The site on the death domain-containing protein of Muraenolepis orangiensis posed a problem of mixed chemistry. Its largely helical surface placed glutamates and glutamines directly beside leucine, isoleucine and methionine, so a binder had to cover nonpolar side chains without stranding their polar neighbours away from water.

Target sequence: MPNKFNVRRGQDLSEIQLLQVAETLGQEWEQAAIYLKLSITDLDNIKAERQASVSMQKLKMLVLWKKQRPPGEATAQHLLSSLEDLKDLSCEARQILEEMMKE

Starting antibody Fv: VH: QVQLVQSGAEVKKPGESVKVSCKASGYTFTVGFIHWVRQAPGQGLEWMGWIIPLSGRTQYNEKFKGRVTITADKSTSTAYMELSSLRSEDTAVYYCARSFGTLRYWGQGTTVTVSS VL: DIQMTQSPSSLSASVGDRVTITCKASQNILTVLAWYQQKPGKAPKLLISSATHLLSGVPSRFSGSGSGTDFTLTISSLQPEDFATYFCQQLYDPPKTFGQGTKVEIK

A model of the two together, with the target as the first chain:
Amino acid sequence: MPNKFNVRRGQDLSEIQLLQVAETLGQEWEQAAIYLKLSITDLDNIKAERQASVSMQKLKMLVLWKKQRPPGEATAQHLLSSLEDLKDLSCEARQILEEMMKE
Amino acid sequence: QVQLVQSGAEVKKPGESVKVSCKASGYTFTVGFIHWVRQAPGQGLEWMGWIIPLSGRTQYNEKFKGRVTITADKSTSTAYMELSSLRSEDTAVYYCARSFGTLRYWGQGTTVTVSS
Amino acid sequence: DIQMTQSPSSLSASVGDRVTITCKASQNILTVLAWYQQKPGKAPKLLISSATHLLSGVPSRFSGSGSGTDFTLTISSLQPEDFATYFCQQLYDPPKTFGQGTKVEIK
Repeated sequence: MPNKFNVRRGQDLSEIQLLQVAETLGQEWEQAAIYLKLSITDLDNIKAERQASVSMQKLKMLVLWKKQRPPGEATAQHLLSSLEDLKDLSCEARQILEEMMKE
Repeated sequence: QVQLVQSGAEVKKPGESVKVSCKASGYTFTVGFIHWVRQAPGQGLEWMGWIIPLSGRTQYNEKFKGRVTITADKSTSTAYMELSSLRSEDTAVYYCARSFGTLRYWGQGTTVTVSS
Repeated sequence: DIQMTQSPSSLSASVGDRVTITCKASQNILTVLAWYQQKPGKAPKLLISSATHLLSGVPSRFSGSGSGTDFTLTISSLQPEDFATYFCQQLYDPPKTFGQGTKVEIK
């Protein structure tokens, strides 16, 4: 159990929460993958997957980001912080992440 | 408290349109999604589509191709679902529901009866 | 479209029984599945999100399990107020389809 004042506040995002973020992303989702430190090879593999819609590609990108992080380090705050310099991040994505941080 | 209040029951004839409203309160309306789900008498639940109120972006169940329009008015915190070219099989209870993670908050439902 | 097949379509059980309802997705949906309870004349009520997460205010006798394609809702000790129809829903890919429902009748 983390201590009372653990700097990692909140819980890691669930797959449903990641889906909601993915559904708010627009054309900037590939640039978001770079900000999330996914490799270009990872992104190419996600995009090359047969039968995957663009919506599912966005979700798979976020799921991969979560998988690459230690438990407790894939929260809404971590995701938003990783994307804070992405100028084209959709307002919906920023807003939904900010609201998730309140909980 | 989060609350979704829908407009009252409607009786329609085949070929007409219906527009159901869903007024939201108790949360920031622009955050998340509003879904529309219907249920014919004695039947299961059928997803119709969603809208992101902030942008107006929608996604629809292709079953309703061209017949359903979902809109949102941010100034009144109200979402709308319009179904055109009504048929008798469109008789159902229509629900709006707020998605933030999951469909936790539901409106009370609006009964639409389509009869000749 | 992702098909969601619930089993059984209906069941009868006694108060105190353990009830198990299954939901099978036609393809992998990760854990992006919700369970709802619906009583006659009422809107569905969310019980379980993310396949396993019990919402606050839902009695602890309800639990969910599974991932991928096979999911289960369990009521550990059926109570009279649990008479209802139960639905699963995949939220993974549009259309966000529901299972056909399972009607639970108390003997």

All structures and binding effects described here were computed, not measured. Numbering is sequential along each chain; binder residues are labelled heavy or light, and unlabelled residues belong to the target.

In the starting model, the heavy chain lay across Q20, E23, T24 and the helix running from C91 to M100. The light chain met E15, I16, M56 and L59, and light K96 formed a salt bridge with E23. Each trial was built on and compared with the current lead, initially this design.

## Trial 1: light V32R

Light V32, in CDR-L1, rested against E15 and I16 and was replaced by arginine. With light V32R in place, the binder was predicted to fall far short of the current lead, and the replacement was dropped. The variant could not be placed reliably on the target. Although arginine can pair with glutamate, its long, charged side chain probably suited the nonpolar surface around I16 poorly.

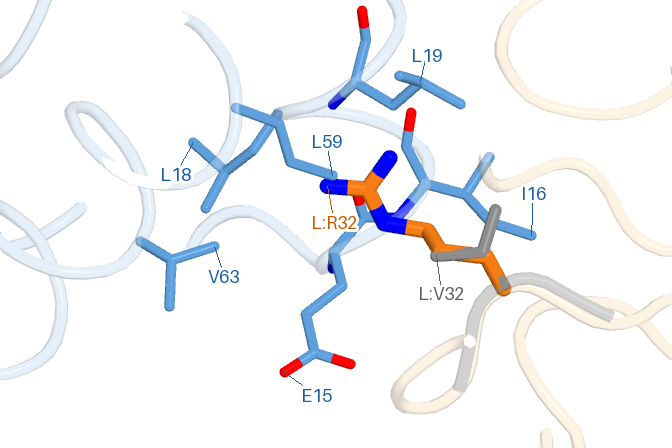
Light V32R, overlaid on the earlier design's pose near E15, I16, L19 and L59, with the old side chain gray, the new one orange and target residues blue. Throughout, dashed lines are the polar contacts of just the one model drawn; some don't hold up in repeat predictions, and the text doesn't count them.

## Trial 2: heavy G32M and F33N

In CDR-H1, heavy G32 grazed I96, while heavy F33 lay against Q20, E23 and T24. Heavy G32M and F33N sent predicted binding sharply down and were discarded. The methionine still only grazed I96, and the asparagine merely brushed E23. Heavy R57 gained a salt bridge to E92, but heavy T30 lost its hydrogen bond to Q95, and heavy V31 and F100 left E99. Loss of the broad aromatic surface was a plausible cause, although replacing glycine may also have disturbed the loop.

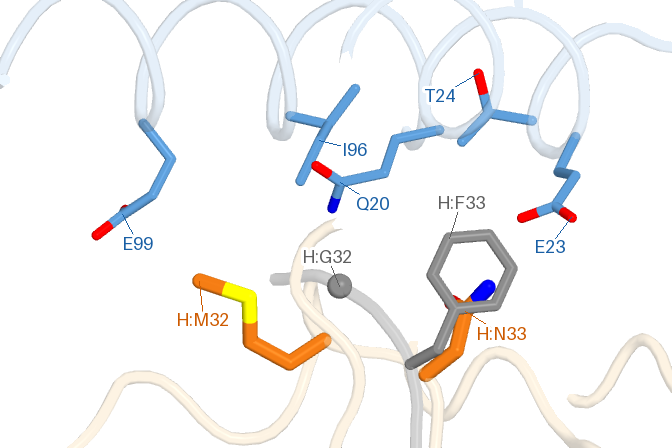
Heavy G32M and F33N with Q20, E23, T24, I96 and E99.

## Trial 3: light L30G and V32F

Light L30, which contacted E15, became glycine, and light V32, against E15 and I16, became phenylalanine. The computed effect was about neutral for binding, so the current lead stood. The ring kept the valine's contacts and reached L19 and L59, whereas the glycine made no lasting contact and light T31 lost its backbone hydrogen bond to E15. Gains and losses may have cancelled.

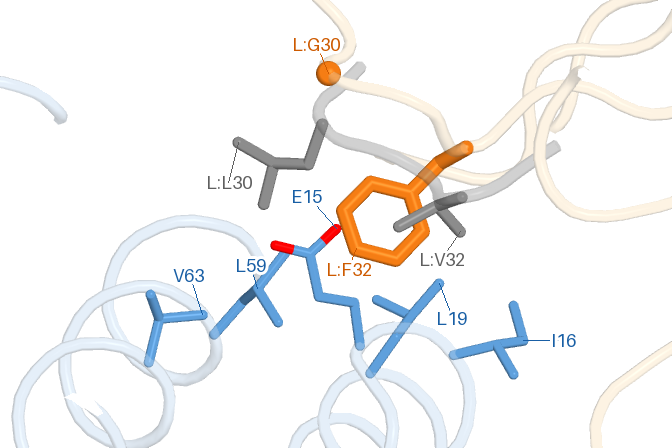
Light L30G and V32F with E15, I16, L19 and L59.

## Trial 4: light V32L

Light V32, still against E15 and I16, was next replaced by leucine alone. With light V32L in place, the binder was predicted to outperform the current lead and took its place. Leucine retained both contacts and added L19. Elsewhere, heavy L54 reached Q95, and heavy R57 came near the similarly charged K58. A slightly longer aliphatic side chain likely covered the hydrophobic patch of I16 and L19 more fully.

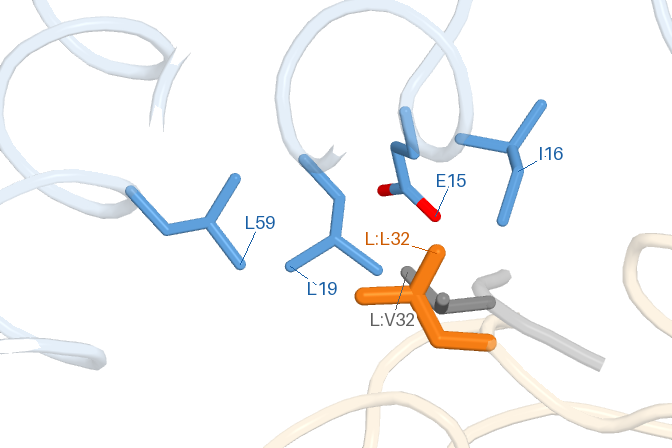
Light V32L with E15, I16, L19 and L59.

## Trial 5: heavy F33Y and I52T

In the current lead, heavy F33 contacted E23 and T24, and heavy I52 in CDR-H2 leaned on E92. Heavy F33Y and I52T lowered modelled binding and were not kept. The tyrosine hydrogen-bonded to the backbone of E23 but left T24, while the threonine exchanged packing against E92 for a hydrogen bond. Heavy R57 also lost its bond to the T24 backbone. Because polar groups must shed water to pair, the new bonds may not have repaid the lost packing.

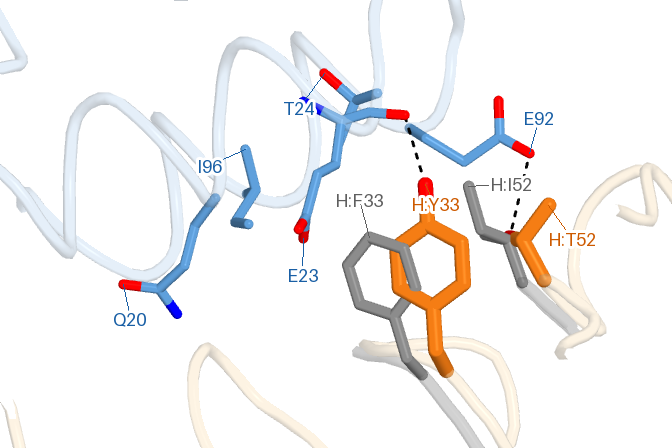
Heavy F33Y and I52T with Q20, E23, T24 and E92.

## Trial 6: light H53Y

Light H53, in CDR-L2, had no persistent contact with the target and was replaced by tyrosine. The predicted effect was essentially neutral, and histidine was retained. The tyrosine likewise stayed out of the interface, which probably explained the indifference, although heavy F100 picked up a contact with Q20.

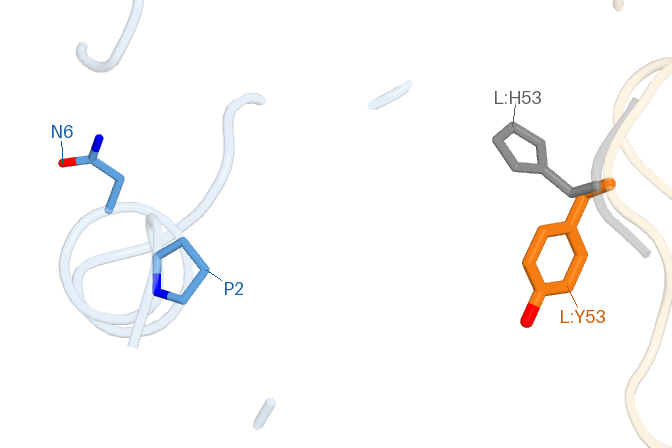
Light H53Y with the target's P2 and N6.

## Trial 7: light L32Y and S50Y

Tyrosines replaced light L32, which covered E15, I16 and L19, and light S50 in CDR-L2, which skimmed I16. With both in place, the binder was predicted to underperform the current lead by a wide margin, and neither was kept. No dependable bound arrangement emerged, so contacts could not explain the result. Two large rings may have crowded the space near I16.

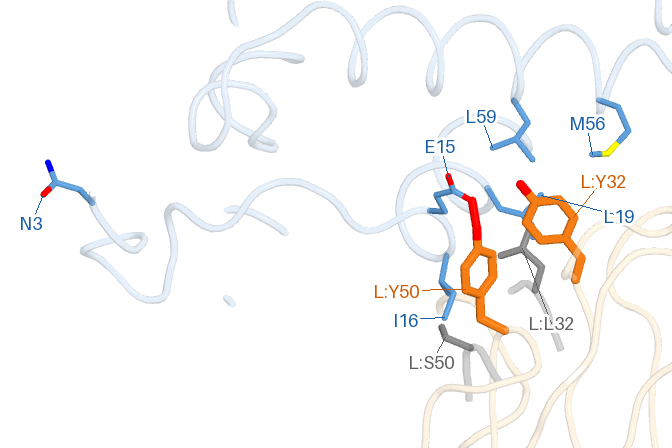
Light L32Y and S50Y with E15, I16, L19, M56 and L59.

## Trial 8: light L32K

Light L32, against E15, I16 and L19, was then changed to lysine. This replacement drove computed binding far below that of the current lead, and leucine stayed. The variant's position on the target was again uncertain. Together with the arginine result, this suggested that the position needed a nonpolar side chain despite the nearby charge of E15.

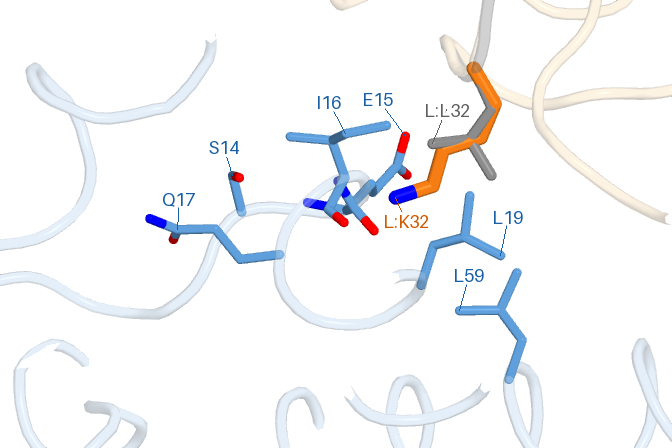
Light L32K, overlaid on the earlier design's pose near E15, I16, L19 and L59.

## Trial 9: heavy I52E and light S56A

Heavy I52, against E92, became glutamate, and light S56, a CDR-L2 residue without stable target contact, became alanine. The predicted effect was strongly unfavorable, and the pair was rejected. The glutamate still touched E92, bringing negative charges together, while the alanine remained uninvolved. Heavy L54 lost Q95, and heavy R57 lost its bond to the T24 backbone. Repulsion from E92 was the likeliest cause, though neither replacement was tested alone.

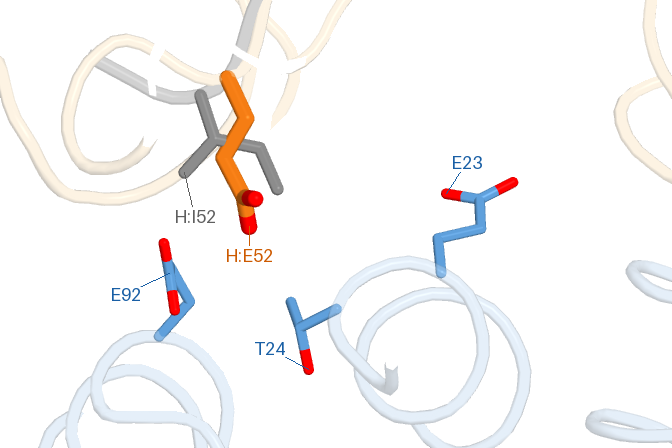
Heavy I52E with E23, T24 and E92.

## Trial 10: heavy S99Q and light Y92L

Heavy S99 in CDR-H3 made no consistent contact in the current lead, and light Y92 in CDR-L3 lay on M56 and L59. With heavy S99Q and light Y92L in place, the binder was predicted to surpass the current lead, and both were carried forward. The glutamine settled against Q20 and made a backbone hydrogen bond with it; the leucine kept M56 but gave up L59. Closer engagement of Q20 may have helped, but the two contributions could not be separated.

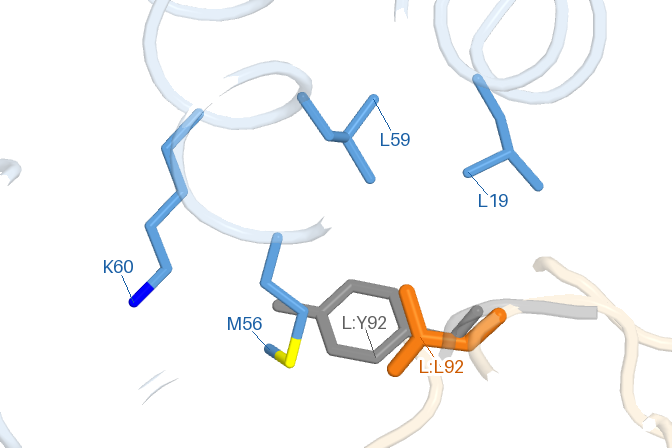
Light Y92L with L19, M56, L59 and K60.

## Trial 11: heavy I52L and F100L

Leucines replaced heavy I52, against E92, and heavy F100, whose ring extended from CDR-H3 over I96, E99, M100 and E103. Predicted binding went down, leaving the current lead unchanged. Heavy L52 contacted T24 and E92, but heavy L100 only brushed Q20, and heavy L54, S55 and Q99 each lost packing. Leucine was probably too small to substitute for the ring along that helix, although the CDR-H2 change may have contributed.

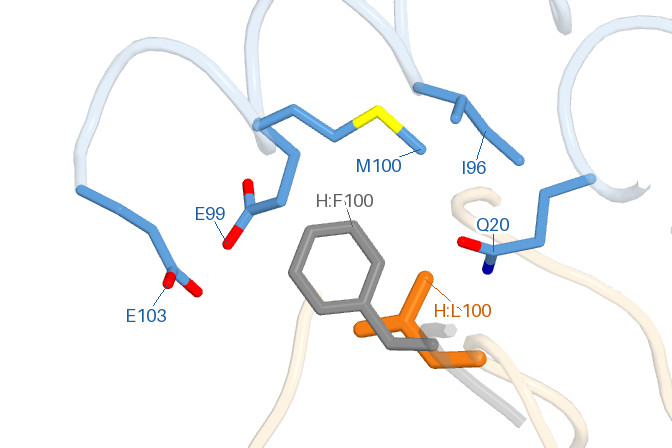
Heavy F100L with Q20, I96, E99, M100 and E103.

## Trial 12: heavy F33Y and light L30M

Heavy F33, against Q20, E23 and T24, became tyrosine, and light L30, against E15, became methionine. The modelled effect was unfavorable for binding, and neither was adopted. Methionine preserved the E15 contact. Tyrosine hydrogen-bonded to E23 and the Q20 backbone but again left T24, and heavy Q99 no longer packed against Q20. Added hydrogen bonds once more appeared to be a poor trade for close fit.

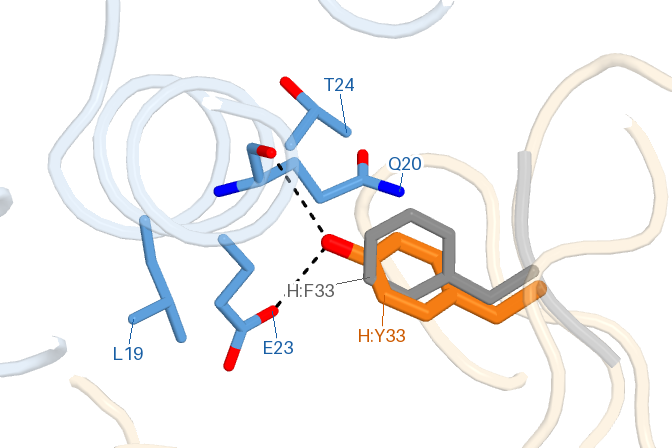
Heavy F33Y with L19, Q20, E23 and T24.

## Trial 13: heavy T28A and R57G

Heavy T28 in CDR-H1 made only glancing contact with Q95, whereas heavy R57 in CDR-H2 hydrogen-bonded to the backbone of E23 and T24. With heavy T28A and R57G in place, the binder was predicted to trail the current lead and was set aside. Neither new residue engaged the target, though heavy W50 gained contact with E23. Losing the arginine's hydrogen bonds probably mattered more than losing the peripheral threonine.

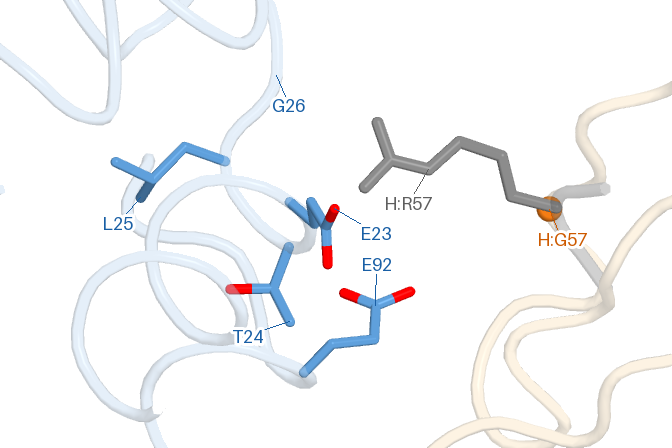
Heavy R57G with E23, T24, L25 and E92.

## Trial 14: heavy T102D and light D93G

At this stage heavy T102 in CDR-H3 had no sustained target contact, and light D93 in CDR-L3 just grazed S53 and S55. Heavy T102D and light D93G raised predicted binding, and the variant became the current lead. Neither new residue held a contact with the target, so the interface did not explain the gain. Altered loop conformation or charge distribution was possible, and neither replacement could be credited alone.

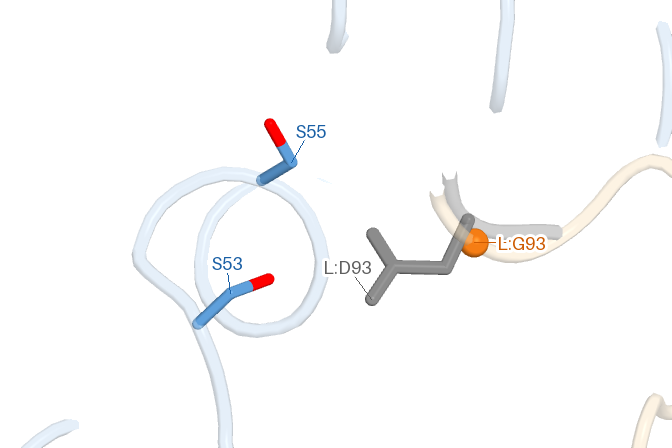
Light D93G with the target's S53 and S55.

## Trial 15: heavy Q99Y

Heavy Q99, which lay against Q20 and made a backbone hydrogen bond with it, was replaced by tyrosine. The computed effect was unfavorable, and glutamine was retained. Tyrosine kept both interactions and added I16, while heavy S55 lost its packing against E92. These contacts offered no clear explanation, although the bulkier ring may have shifted the fit elsewhere.

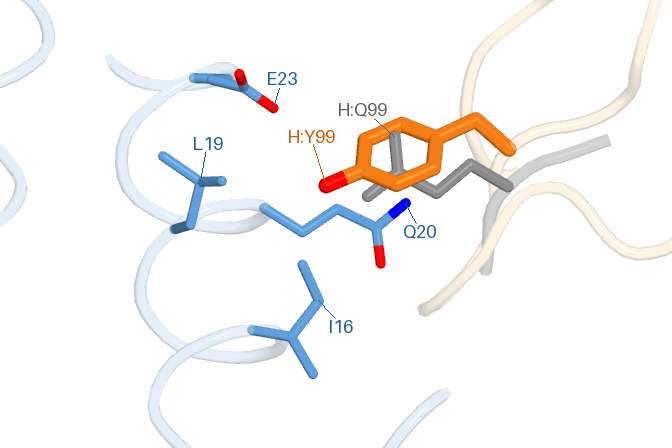
Heavy Q99Y with I16, L19, Q20 and E23.

## Trial 16: heavy V31Y and light T31S

Heavy V31 in CDR-H1 contacted Q95 and E99, and light T31 in CDR-L1 held E15 through backbone and side-chain hydrogen bonds. With heavy V31Y and light T31S in place, the binder was predicted to underperform the current lead, which was kept. The tyrosine found no new partners, and the serine preserved only the backbone bond. Threonine's methyl group may have helped orient its hydroxyl toward E15, though a cost from the tyrosine could not be excluded.

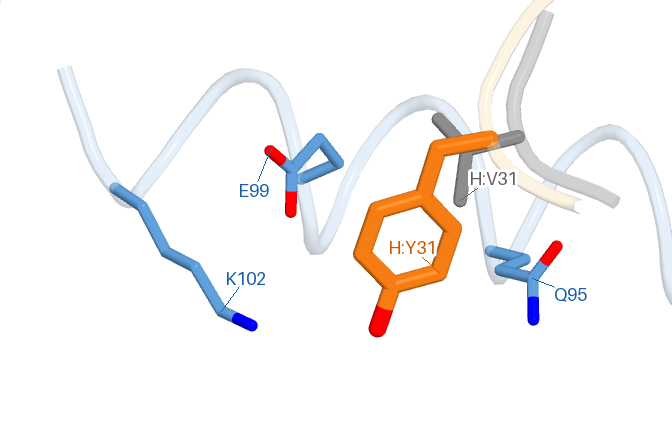
Heavy V31Y with Q95, E99 and K102.

## Trial 17: heavy F33Y

Heavy F33, against Q20, E23 and T24, was changed to tyrosine with no accompanying replacement. Predicted binding fell, and phenylalanine stayed. The tyrosine hydrogen-bonded to E23 but lost T24, and heavy Q99 lost its backbone hydrogen bond to Q20. This isolated the added hydroxyl as a liability, probably because it displaced the ring, which left T24 in every variant with tyrosine here.

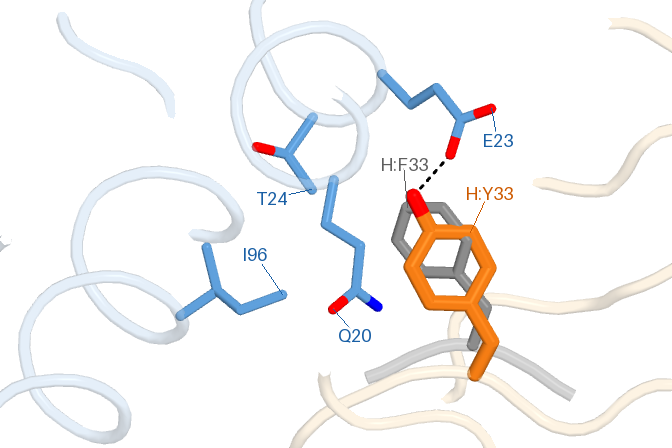
Heavy F33Y with Q20, E23, T24 and I96.

## Trial 18: heavy F33N and light Q27V

Heavy F33, on the same three residues, became asparagine, and light Q27 in CDR-L1, which skimmed M56, became valine. The predicted effect was unfavorable, and both were discarded. Asparagine made only marginal contact with Q20 and E23, valine had no regular partner, and heavy L54 lost Q95. A small amide again seemed unable to replace the ring's packing.

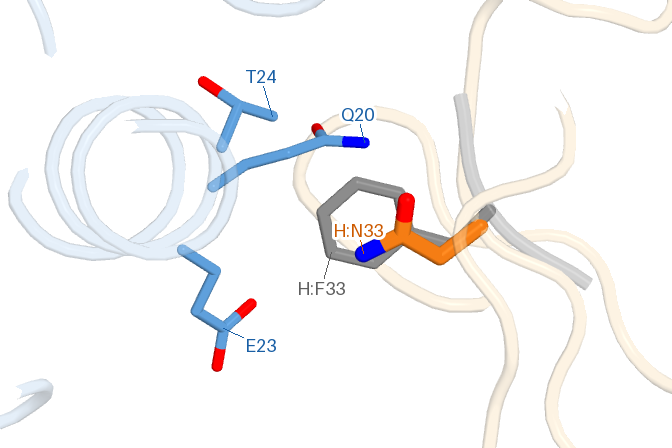
Heavy F33N with Q20, E23 and T24.

## The resulting design and the target's preferences

The best design overall came from trial 14 and carried heavy S99Q and T102D with light V32L, Y92L and D93G. It was predicted to bind far better than the starting Fv, and its interface was modelled with confidence.

Final sequence: VH: QVQLVQSGAEVKKPGESVKVSCKASGYTFTVGFIHWVRQAPGQGLEWMGWIIPLSGRTQYNEKFKGRVTITADKSTSTAYMELSSLRSEDTAVYYCARQFGDLRYWGQGTTVTVSS VL: DIQMTQSPSSLSASVGDRVTITCKASQNILTLLAWYQQKPGKAPKLLISSATHLLSGVPSRFSGSGSGTDFTLTISSLQPEDFATYFCQQLLGPPKTFGQGTKVEIK

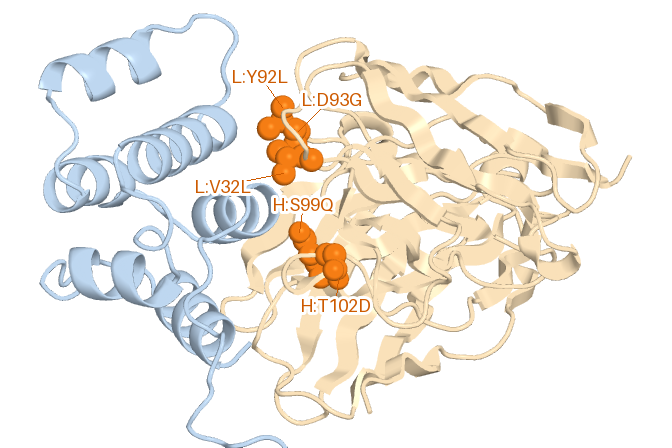
The whole final complex, with the target pale blue, the binder pale orange and side chains that differ from the start as orange spheres.

On the light chain, the predictions favored a medium-sized aliphatic residue at position 32, with leucine covering E15, I16 and L19. Light T31 hydrogen-bonded to E15, light L91 and L92 met I16 and M56 respectively, and light K96 paired with E23.

On the heavy chain, they favored phenylalanine at position 33, across Q20, E23 and T24. Paired replacements also supported phenylalanine at heavy 100 against I96, E99 and M100, isoleucine at heavy 52 beside E92, arginine at heavy 57 for the backbone of E23 and T24, and glutamine at heavy 99 against Q20. Heavy D102 and light G93 were favored together, without an evident structural reason.

The predictions argued against positive charge at light 32, negative charge at heavy 52, tyrosine at heavy 33 or 99, and smaller substitutes for either phenylalanine. Overall, they favored close nonpolar packing that preserved the existing polar contacts over new hydrogen bonds gained at its expense.